# Mutations in a nanobody designed against a nuclear transport factor 2 family protein

The target is a nuclear transport factor 2 family protein from Roseobacteraceae.

Target sequence: MEQRTEVVYRYIRALNESDLNTISDLFSDTVVALDPVGTKRIDGRAALLEFFKNGPFTRSIHAELEGQVRLAGNSAAFAFIAHSDGKEMHIIDVFEFDEHNQIAKLLAYWSNANVVNLD

Starting nanobody, numbered sequentially: QVQLQESGGGLVQAGGSLRLSCAASGRTDRNYDMGWFRQAPGKEREFVAAVQWFWGNTYNADSVKGRFTISRDNAKNTVSLQMNSLKPEDTAVYYCAAFDDSPFEEENVAYWGQGTQVTVSS

This is the structural model for those sequences.
């Protein structure tokens, strides 16, 4: 299994387990994240951990990949669904990797327009 | 059509605390991120804080980080702003806002509340 594809699988598993330690391991200490694209840039691993701790990881999440991870250049792009509280959010993420195969940039594409109510 | 009703404003001494609330009502055919702006006399209206509807992530302006906490109760359709360690420079009219989309800027506000006055005396 391609090493960068494995990083995506570990990320999805970390979302399902609310695993801040794995998130910390996967991301560069100088990561830049837009989550979602269009919001204020998150600079650095510490700020990104706070984003997860105070947001997604305050609730129960079930995340599952939609289709396969797409690799190009130094990047991986993938779609997934995040289920929470009877709703699902349809998300596309792009990771850009550094030379150590840590995630140096996260671009997450989602908005309230991408929510489906299951109830 | 969404209506936003603020409450909880008033006069407080420096170092004190105040809690603002904003109740959303009316026809809601979509979900909105919610937040607060403020406008001090002679200044432009500025972003204070926002909370994302789906994940509950919060965003604070640097000037209030560590002192103000935004929270949301989706069951009651309310958003609250807990303001601690208040300073005279926090004196402003505080406006509840419902955002069409990100980023959390004035141009992306779909609905505004009427505003509630917060006055912090020294």
């Amino acid at each position: 299994m391609e090493q960068r594809t494995e990083v995506v699988y570990r990320y999805i598993r970390a979302l399902n387990e609310s695993d801040l330690n794995t998130i910390s391991d996967l991301f560069s200490d100088t990561v830049v994240a837009l989550d979602p694209v269009g919001t204020k840039r998150i600079d650095g691993r510490a700020a990104l951990l706070e984003f997860f701790k105070n947001g997604p990881f305050t609730r129960s999440i079930h995340a599952e990949l939609e289709g396969q991870v797409r690799l190009a250049g130094n990047s991986a792009a993938f779609a997934f669904i995040a289920h929470s509280d009877g709703k699902e959010m349809h998300i596309i993420d792009v990771f850009e990797f550094d030379e150590h195969n840590q995630i140096a940039k996260l671009l997450a594409y989602w908005s309230n327009a991408n929510v489906v109510n299951l109830d | 059509q969404v209506q936003l009703q603020e409450s909880g404003g008033g006069l407080v001494q420096a170092g004190g605390s105040l809690r603002l609330s904003c109740a959303a009502s009316g026809r809601t055919d979509r979900n909105y991120d919610m937040g607060w702006f403020r406008q001090a006399p002679g200044k432009e209206r500025e972003f204070v804080a926002a909370v994302q509807w789906f994940w509950g992530n919060t965003y604070n302006a640097d000037s209030v980080k560590g002192r103000f906490t935004i929270s949301r109760d989706n069951a009651k359709n309310t958003v609250s702003l807990q303001m601690n360690s208040l300073k005279p420079e926090d004196t402003a009219v505080y406006y509840c806002a419902a955002f069409d989309d990100s980023p959390f800027e004035e141009e992306n506000v779909a609905y505004w509340g009427q505003g509630t006055q917060v006055t912090v005396s020294s």

All structures and effects are computed rather than measured, and rest on a model's assessment of the predicted interface.

## S102V and P103I

In the binder's CDR3, Ser102 grazes target Pro36 through Thr39, and Pro103 grazes Gly38. Mutating both leaves predicted affinity about the same, so the starting design remains the parent sequence. Val102 packs against target Pro36 and Trp110, and Ile103 against Gly38, but binder Gln52 loses its hydrogen bond to target Asn112, perhaps offsetting these gains.

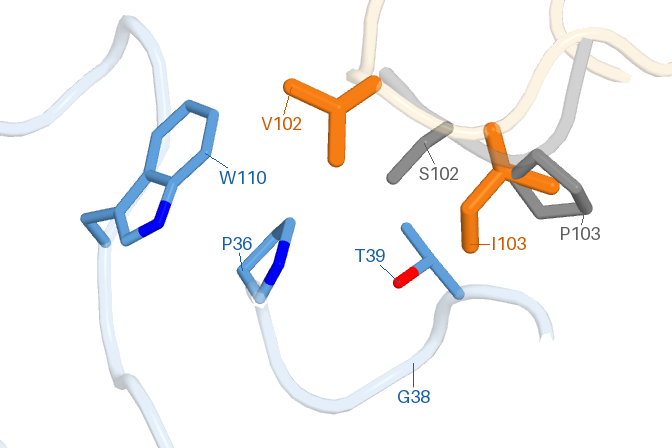
S102V and P103I (old side chains gray, new orange) with target Pro36, Gly38, Thr39 and Trp110 (blue). Each close-up shows one of several predicted models, with close polar atoms joined by dashes; only those that persist from model to model count as bonds in the text.

## W53N and S102H

Trp53 in CDR2 rests against target Lys87 and Val115, while Ser102 skims the target's Pro36 loop. The mutant is expected to enhance affinity and becomes the parent sequence. Asn53 hydrogen-bonds to target Lys87 and Asn112, and His102 contacts Pro36, Thr39 and Trp110. Either the polar pairing or the fuller packing could be responsible.

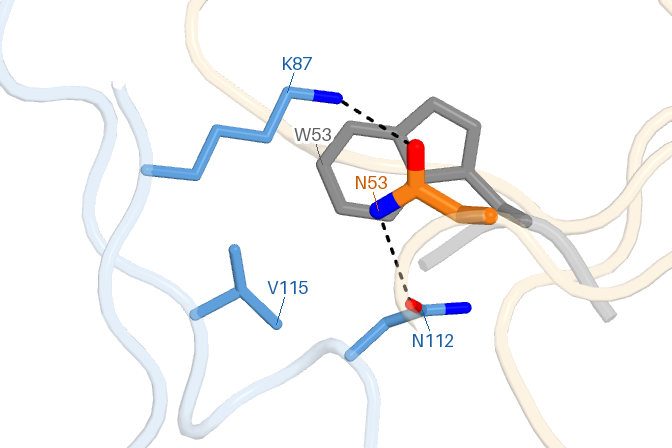
W53N with target Lys87, Asn112 and Val115.

## R30S and E105A

Neither Arg30 in CDR1 nor Glu105 in CDR3 touches the target consistently. The prediction hardly moves, and the parent sequence is kept. Ser30 and Ala105 also lack stable contacts, suggesting that these charges contribute little.

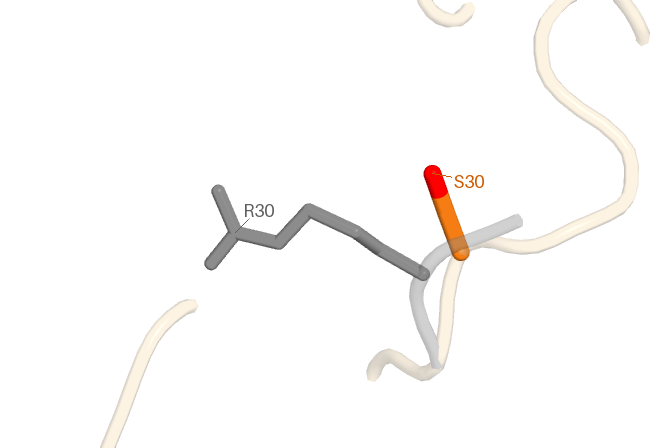
R30S, with no target residue close enough to draw.

## F54V and Y59R

In CDR2, Phe54 lies against target Ala82, Ser84, Lys87, Glu88, Met89 and Val115, and its backbone bonds to Arg59. Binder Tyr59 brushes target Phe51. This mutant comes out far behind in the prediction and is dropped. Val54 contacts only target Met89, Trp110 and Val115, without the backbone bond, and the new arginine finds no steady partner. Valine is probably too small to cover the same surface, although Y59R may contribute.

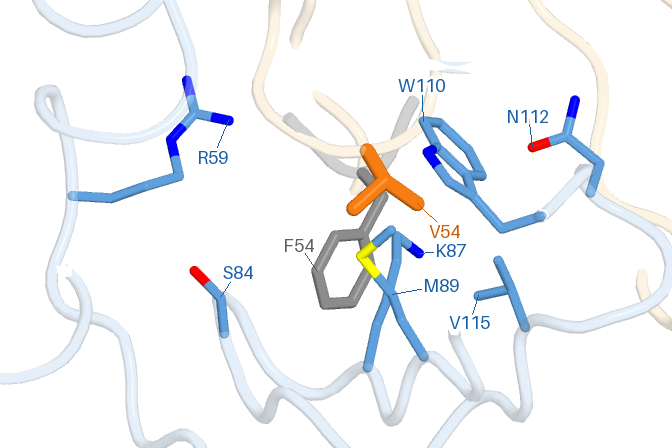
F54V with target Arg59, Lys87, Met89 and Val115.

## G56Y and N57F

Gly56 in CDR2 lightly touches target Asn54, Gly55 and Arg59, while Asn57 packs against target Phe51 and bonds to its backbone. Expected affinity is essentially unchanged, and neither mutation is retained. Tyr56 meets target Gly55 and Arg59, and Phe57 meets Asp35, Phe51, Pro56 and Trp110. The added packing may only compensate for lost hydrogen bonds, including that from binder Trp55 to target Arg59.

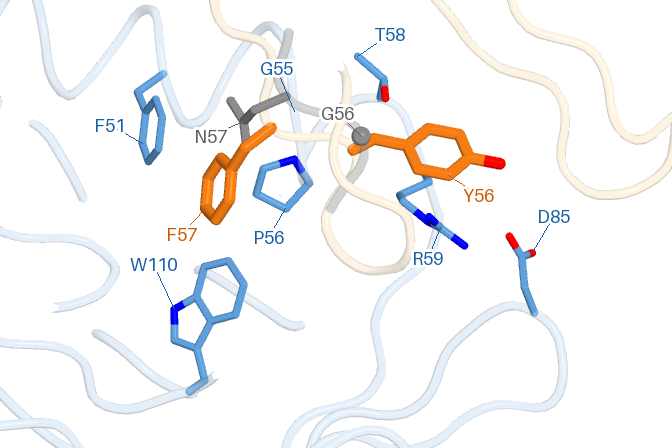
G56Y and N57F with target Phe51, Gly55, Pro56, Arg59 and Trp110.

## N53S and W55F

Binder Asn53 bonds to target Lys87 and Asn112. Trp55 occupies a hydrophobic target patch of Pro56, Ile61, Ala82, Met89, Ile91 and Trp110. The mutant is predicted to be level with the parent sequence, which stays. Ser53 keeps the Asn112 bond, and Phe55 reaches the same patch, though without the backbone bond to target Arg59. Both replacements seem to preserve the essential chemistry.

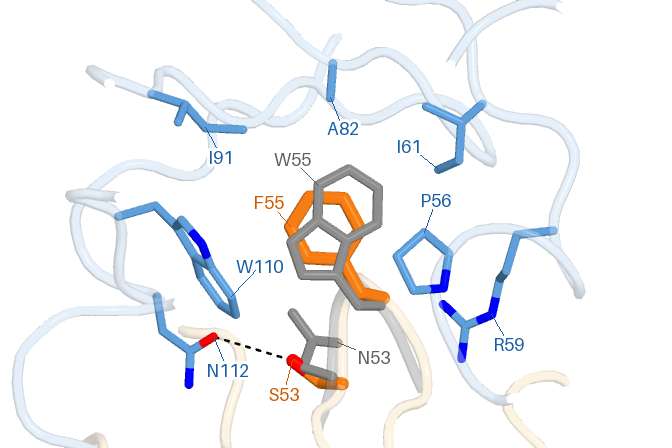
N53S and W55F with target Pro56, Ile61, Trp110 and Asn112.

## D33W and D101A

Asp33 in CDR1 hydrogen-bonds to target Asn112, and Asp101 in CDR3 contacts target Ser111. Replacing them is expected to reduce affinity sharply, so both aspartates stay. Trp33 merely grazes target Thr39 and Trp110, Ala101 has no stable contact, and binder Asn53 loses its bond to target Lys87. A bulky ring may disrupt this polar region, but the two effects cannot be separated.

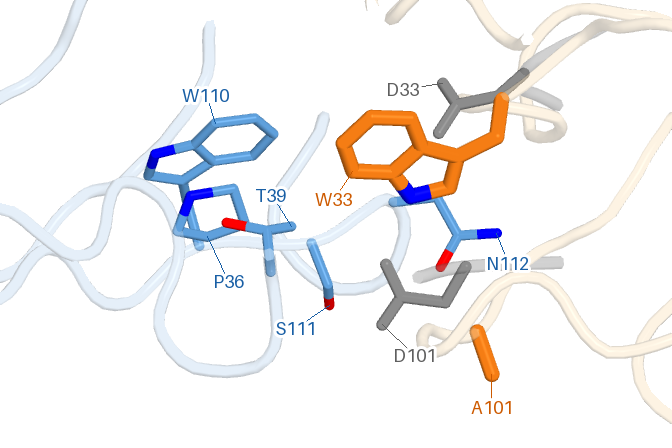
D33W and D101A with target Thr39, Trp110, Ser111 and Asn112.

## F54I and N57F

Binder Phe54 spans the target strands around Met89, and Asn57 bonds to the backbone of target Phe51. The mutant is expected to be a weaker binder and is set aside. Ile54 gains target Trp110 but loses Ala82, Ser84 and Glu88, while Phe57 contacts Phe51, Asn54 and Gly55 without the bond. Since N57F is tolerated alongside G56Y, losing the ring at 54 is the likelier cause.

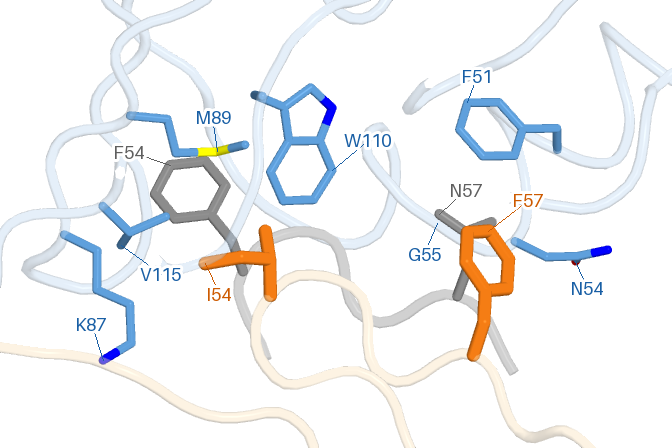
F54I and N57F with target Phe51, Lys87, Met89 and Trp110.

## N31T and G56D

Asn31 in CDR1 contacts target Asn112 and Val115 and bonds to Asn117; binder Gly56 lies near target Arg59. The pair is expected to hurt and is not kept. Thr31 loses the Asn117 bond. Asp56 forms a salt bridge with target Arg59, but that arginine loses its bond to binder Trp55 and sits near the like-charged binder Arg72. These costs may outweigh the new bridge.

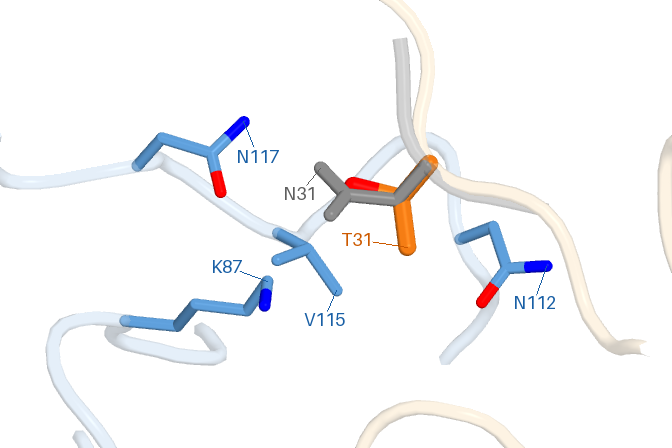
N31T with target Lys87, Asn112, Val115 and Asn117.

## D33E and F54L

Binder Asp33 bonds to target Asn112, and Phe54 covers the strands around target Met89. A large drop in affinity is predicted, and the parent sequence stands. Glu33 touches Asn112 without bonding, while Leu54 keeps its backbone bond but packs only against target Lys87 and Met89. Conserving charge and hydrophobicity is apparently insufficient when side-chain shapes change.

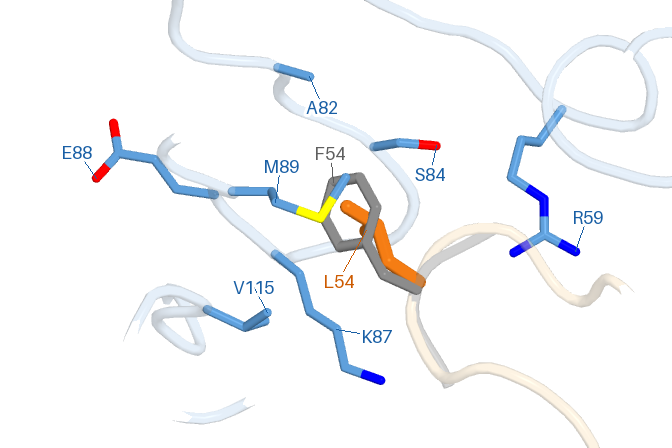
F54L with target Arg59, Lys87, Met89 and Val115.

## Q52Y and T58K

In CDR2, Gln52 only skims target Pro36 and Trp110, and Thr58 has no lasting contact. This mutant comes out ahead in the prediction and becomes the parent sequence. Tyr52 packs against target Trp110, Lys58 brushes target Asn54, and binder Asn57 gains contact with target Gly55. Aromatic packing is a plausible explanation, though neither mutation is tested alone.

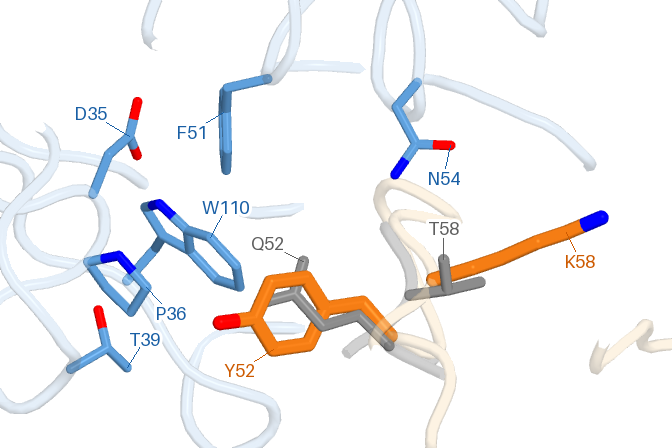
Q52Y and T58K with target Pro36, Asn54 and Trp110.

## N31F and Y59F

Binder Asn31 hydrogen-bonds to target Asn117, and Tyr59 grazes target Phe51. The mutations are expected to make little difference and are not carried forward. Phe31 lies against target Lys87, Asn112, Val115 and Asn117, while Phe59 makes no steady contact. Broader packing may balance the hydrogen bonds lost at binder positions 29, 31 and 53.

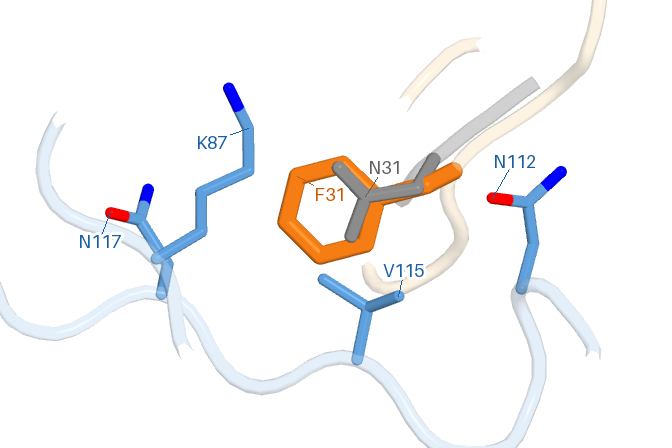
N31F with target Lys87, Asn112, Val115 and Asn117.

## N53L and F54L

Binder Asn53 bonds to target Lys87 and Asn112, beside the strand surface covered by Phe54. With two leucines, the mutant falls behind in the prediction and is discarded. Leu53 touches the same partners but cannot hydrogen-bond through its side chain. Leu54 retains only target Ser84, Lys87 and Met89. Either loss could explain the decline.

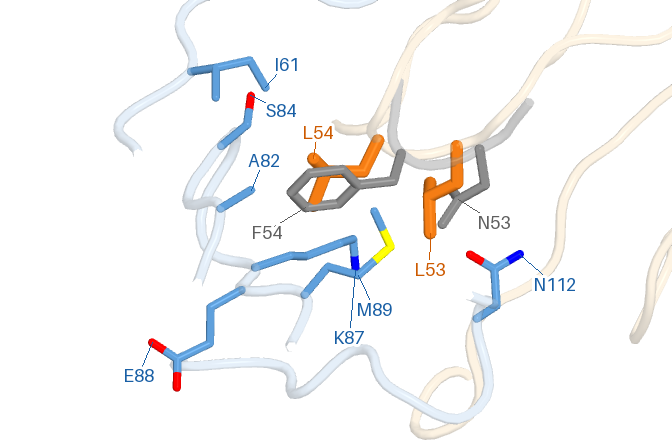
N53L and F54L with target Ser84, Lys87, Met89 and Asn112.

## F54Q and H102W

Binder Phe54 packs around target Met89, and His102 against target Pro36 and Thr39. The mutant is expected to be a much weaker binder and is rejected. Its modelled placement is too uncertain for contacts to explain the result.

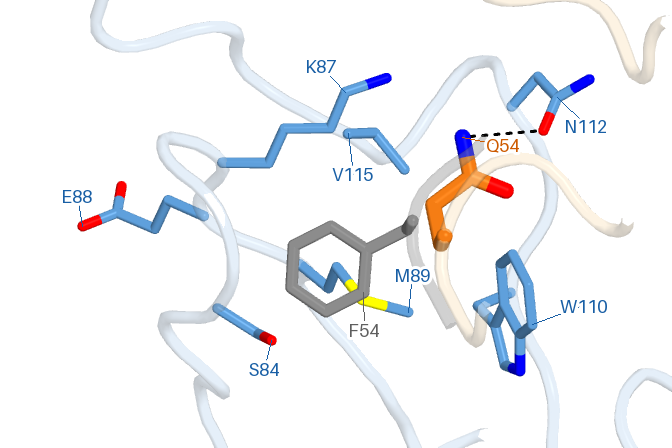
F54Q with target Lys87, Met89, Trp110 and Val115.

## R30S and P103R

Binder Arg30 has no steady partner, and Pro103 just reaches target Gly38. Together the mutations are expected to help, and both enter the parent sequence. Ser30 and Arg103 only graze target Asn117 and Gly38, respectively, while binder Asn53 and Phe54 add packing against target Asn112 and His83. The contacts offer no clear explanation, although the earlier neutral mutant containing R30S points tentatively to P103R.

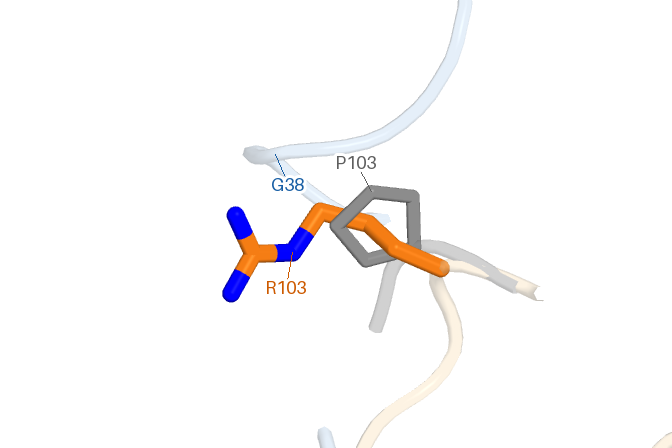
P103R with target Gly38.

## D29T and N53K

The backbone of Asp29 in CDR1 bonds to target Asn117, and Asn53 bonds to target Lys87 and Asn112. These mutations are expected to reduce affinity greatly and are dropped. Thr29 loses contact, Lys53 packs against target Asn112 and Val115 without bonding, and binder Asn31 loses its bonds to Lys87 and Asn117. A positive charge near target Lys87 may unsettle this network, as may the change at 29.

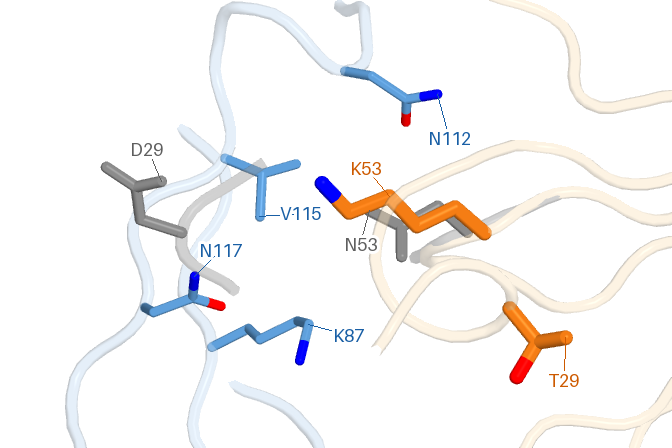
D29T and N53K with target Lys87, Asn112, Val115 and Asn117.

## The final design and what the predictions favor

The best design combines R30S, Q52Y, W53N, T58K, S102H and P103R. It comes out far ahead of the start in the prediction, with a confidently modelled interface.

Final sequence: QVQLQESGGGLVQAGGSLRLSCAASGRTDSNYDMGWFRQAPGKEREFVAAVYNFWGNKYNADSVKGRFTISRDNAKNTVSLQMNSLKPEDTAVYYCAAFDDHRFEEENVAYWGQGTQVTVSS

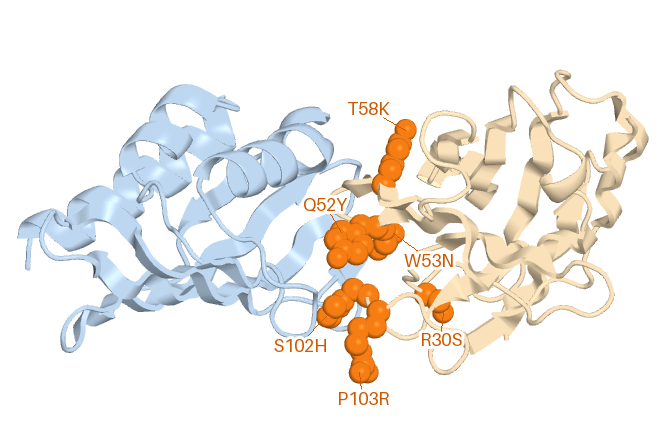
The final complex, with the target pale blue, the binder pale orange and mutated side chains as orange spheres.

The predictions favor an aromatic core in CDR2: Phe54 across the target strands around Met89, tryptophan or phenylalanine at 55 on the hydrophobic patch, and Tyr52 against target Trp110. Every mutant lacking Phe54 fares worse, although each carries a second mutation.

Beside this core, they favor short polar side chains, Asn31, Asp33 and Asn53, that hydrogen-bond with the target cluster of Lys87, Asn112 and Asn117. Serine at 53 and phenylalanine at 31 appear tolerated. Binder Asn57 and the Lys58 backbone engage the target helix at Phe51 and Asn54, while His102 covers target Pro36 and Ser111.

The paired results argue against aliphatic or polar residues at binder position 54, larger residues at 33, and leucine or lysine at 53. Extra packing or a new salt bridge brings no assured gain in predicted affinity when it costs existing hydrogen bonds.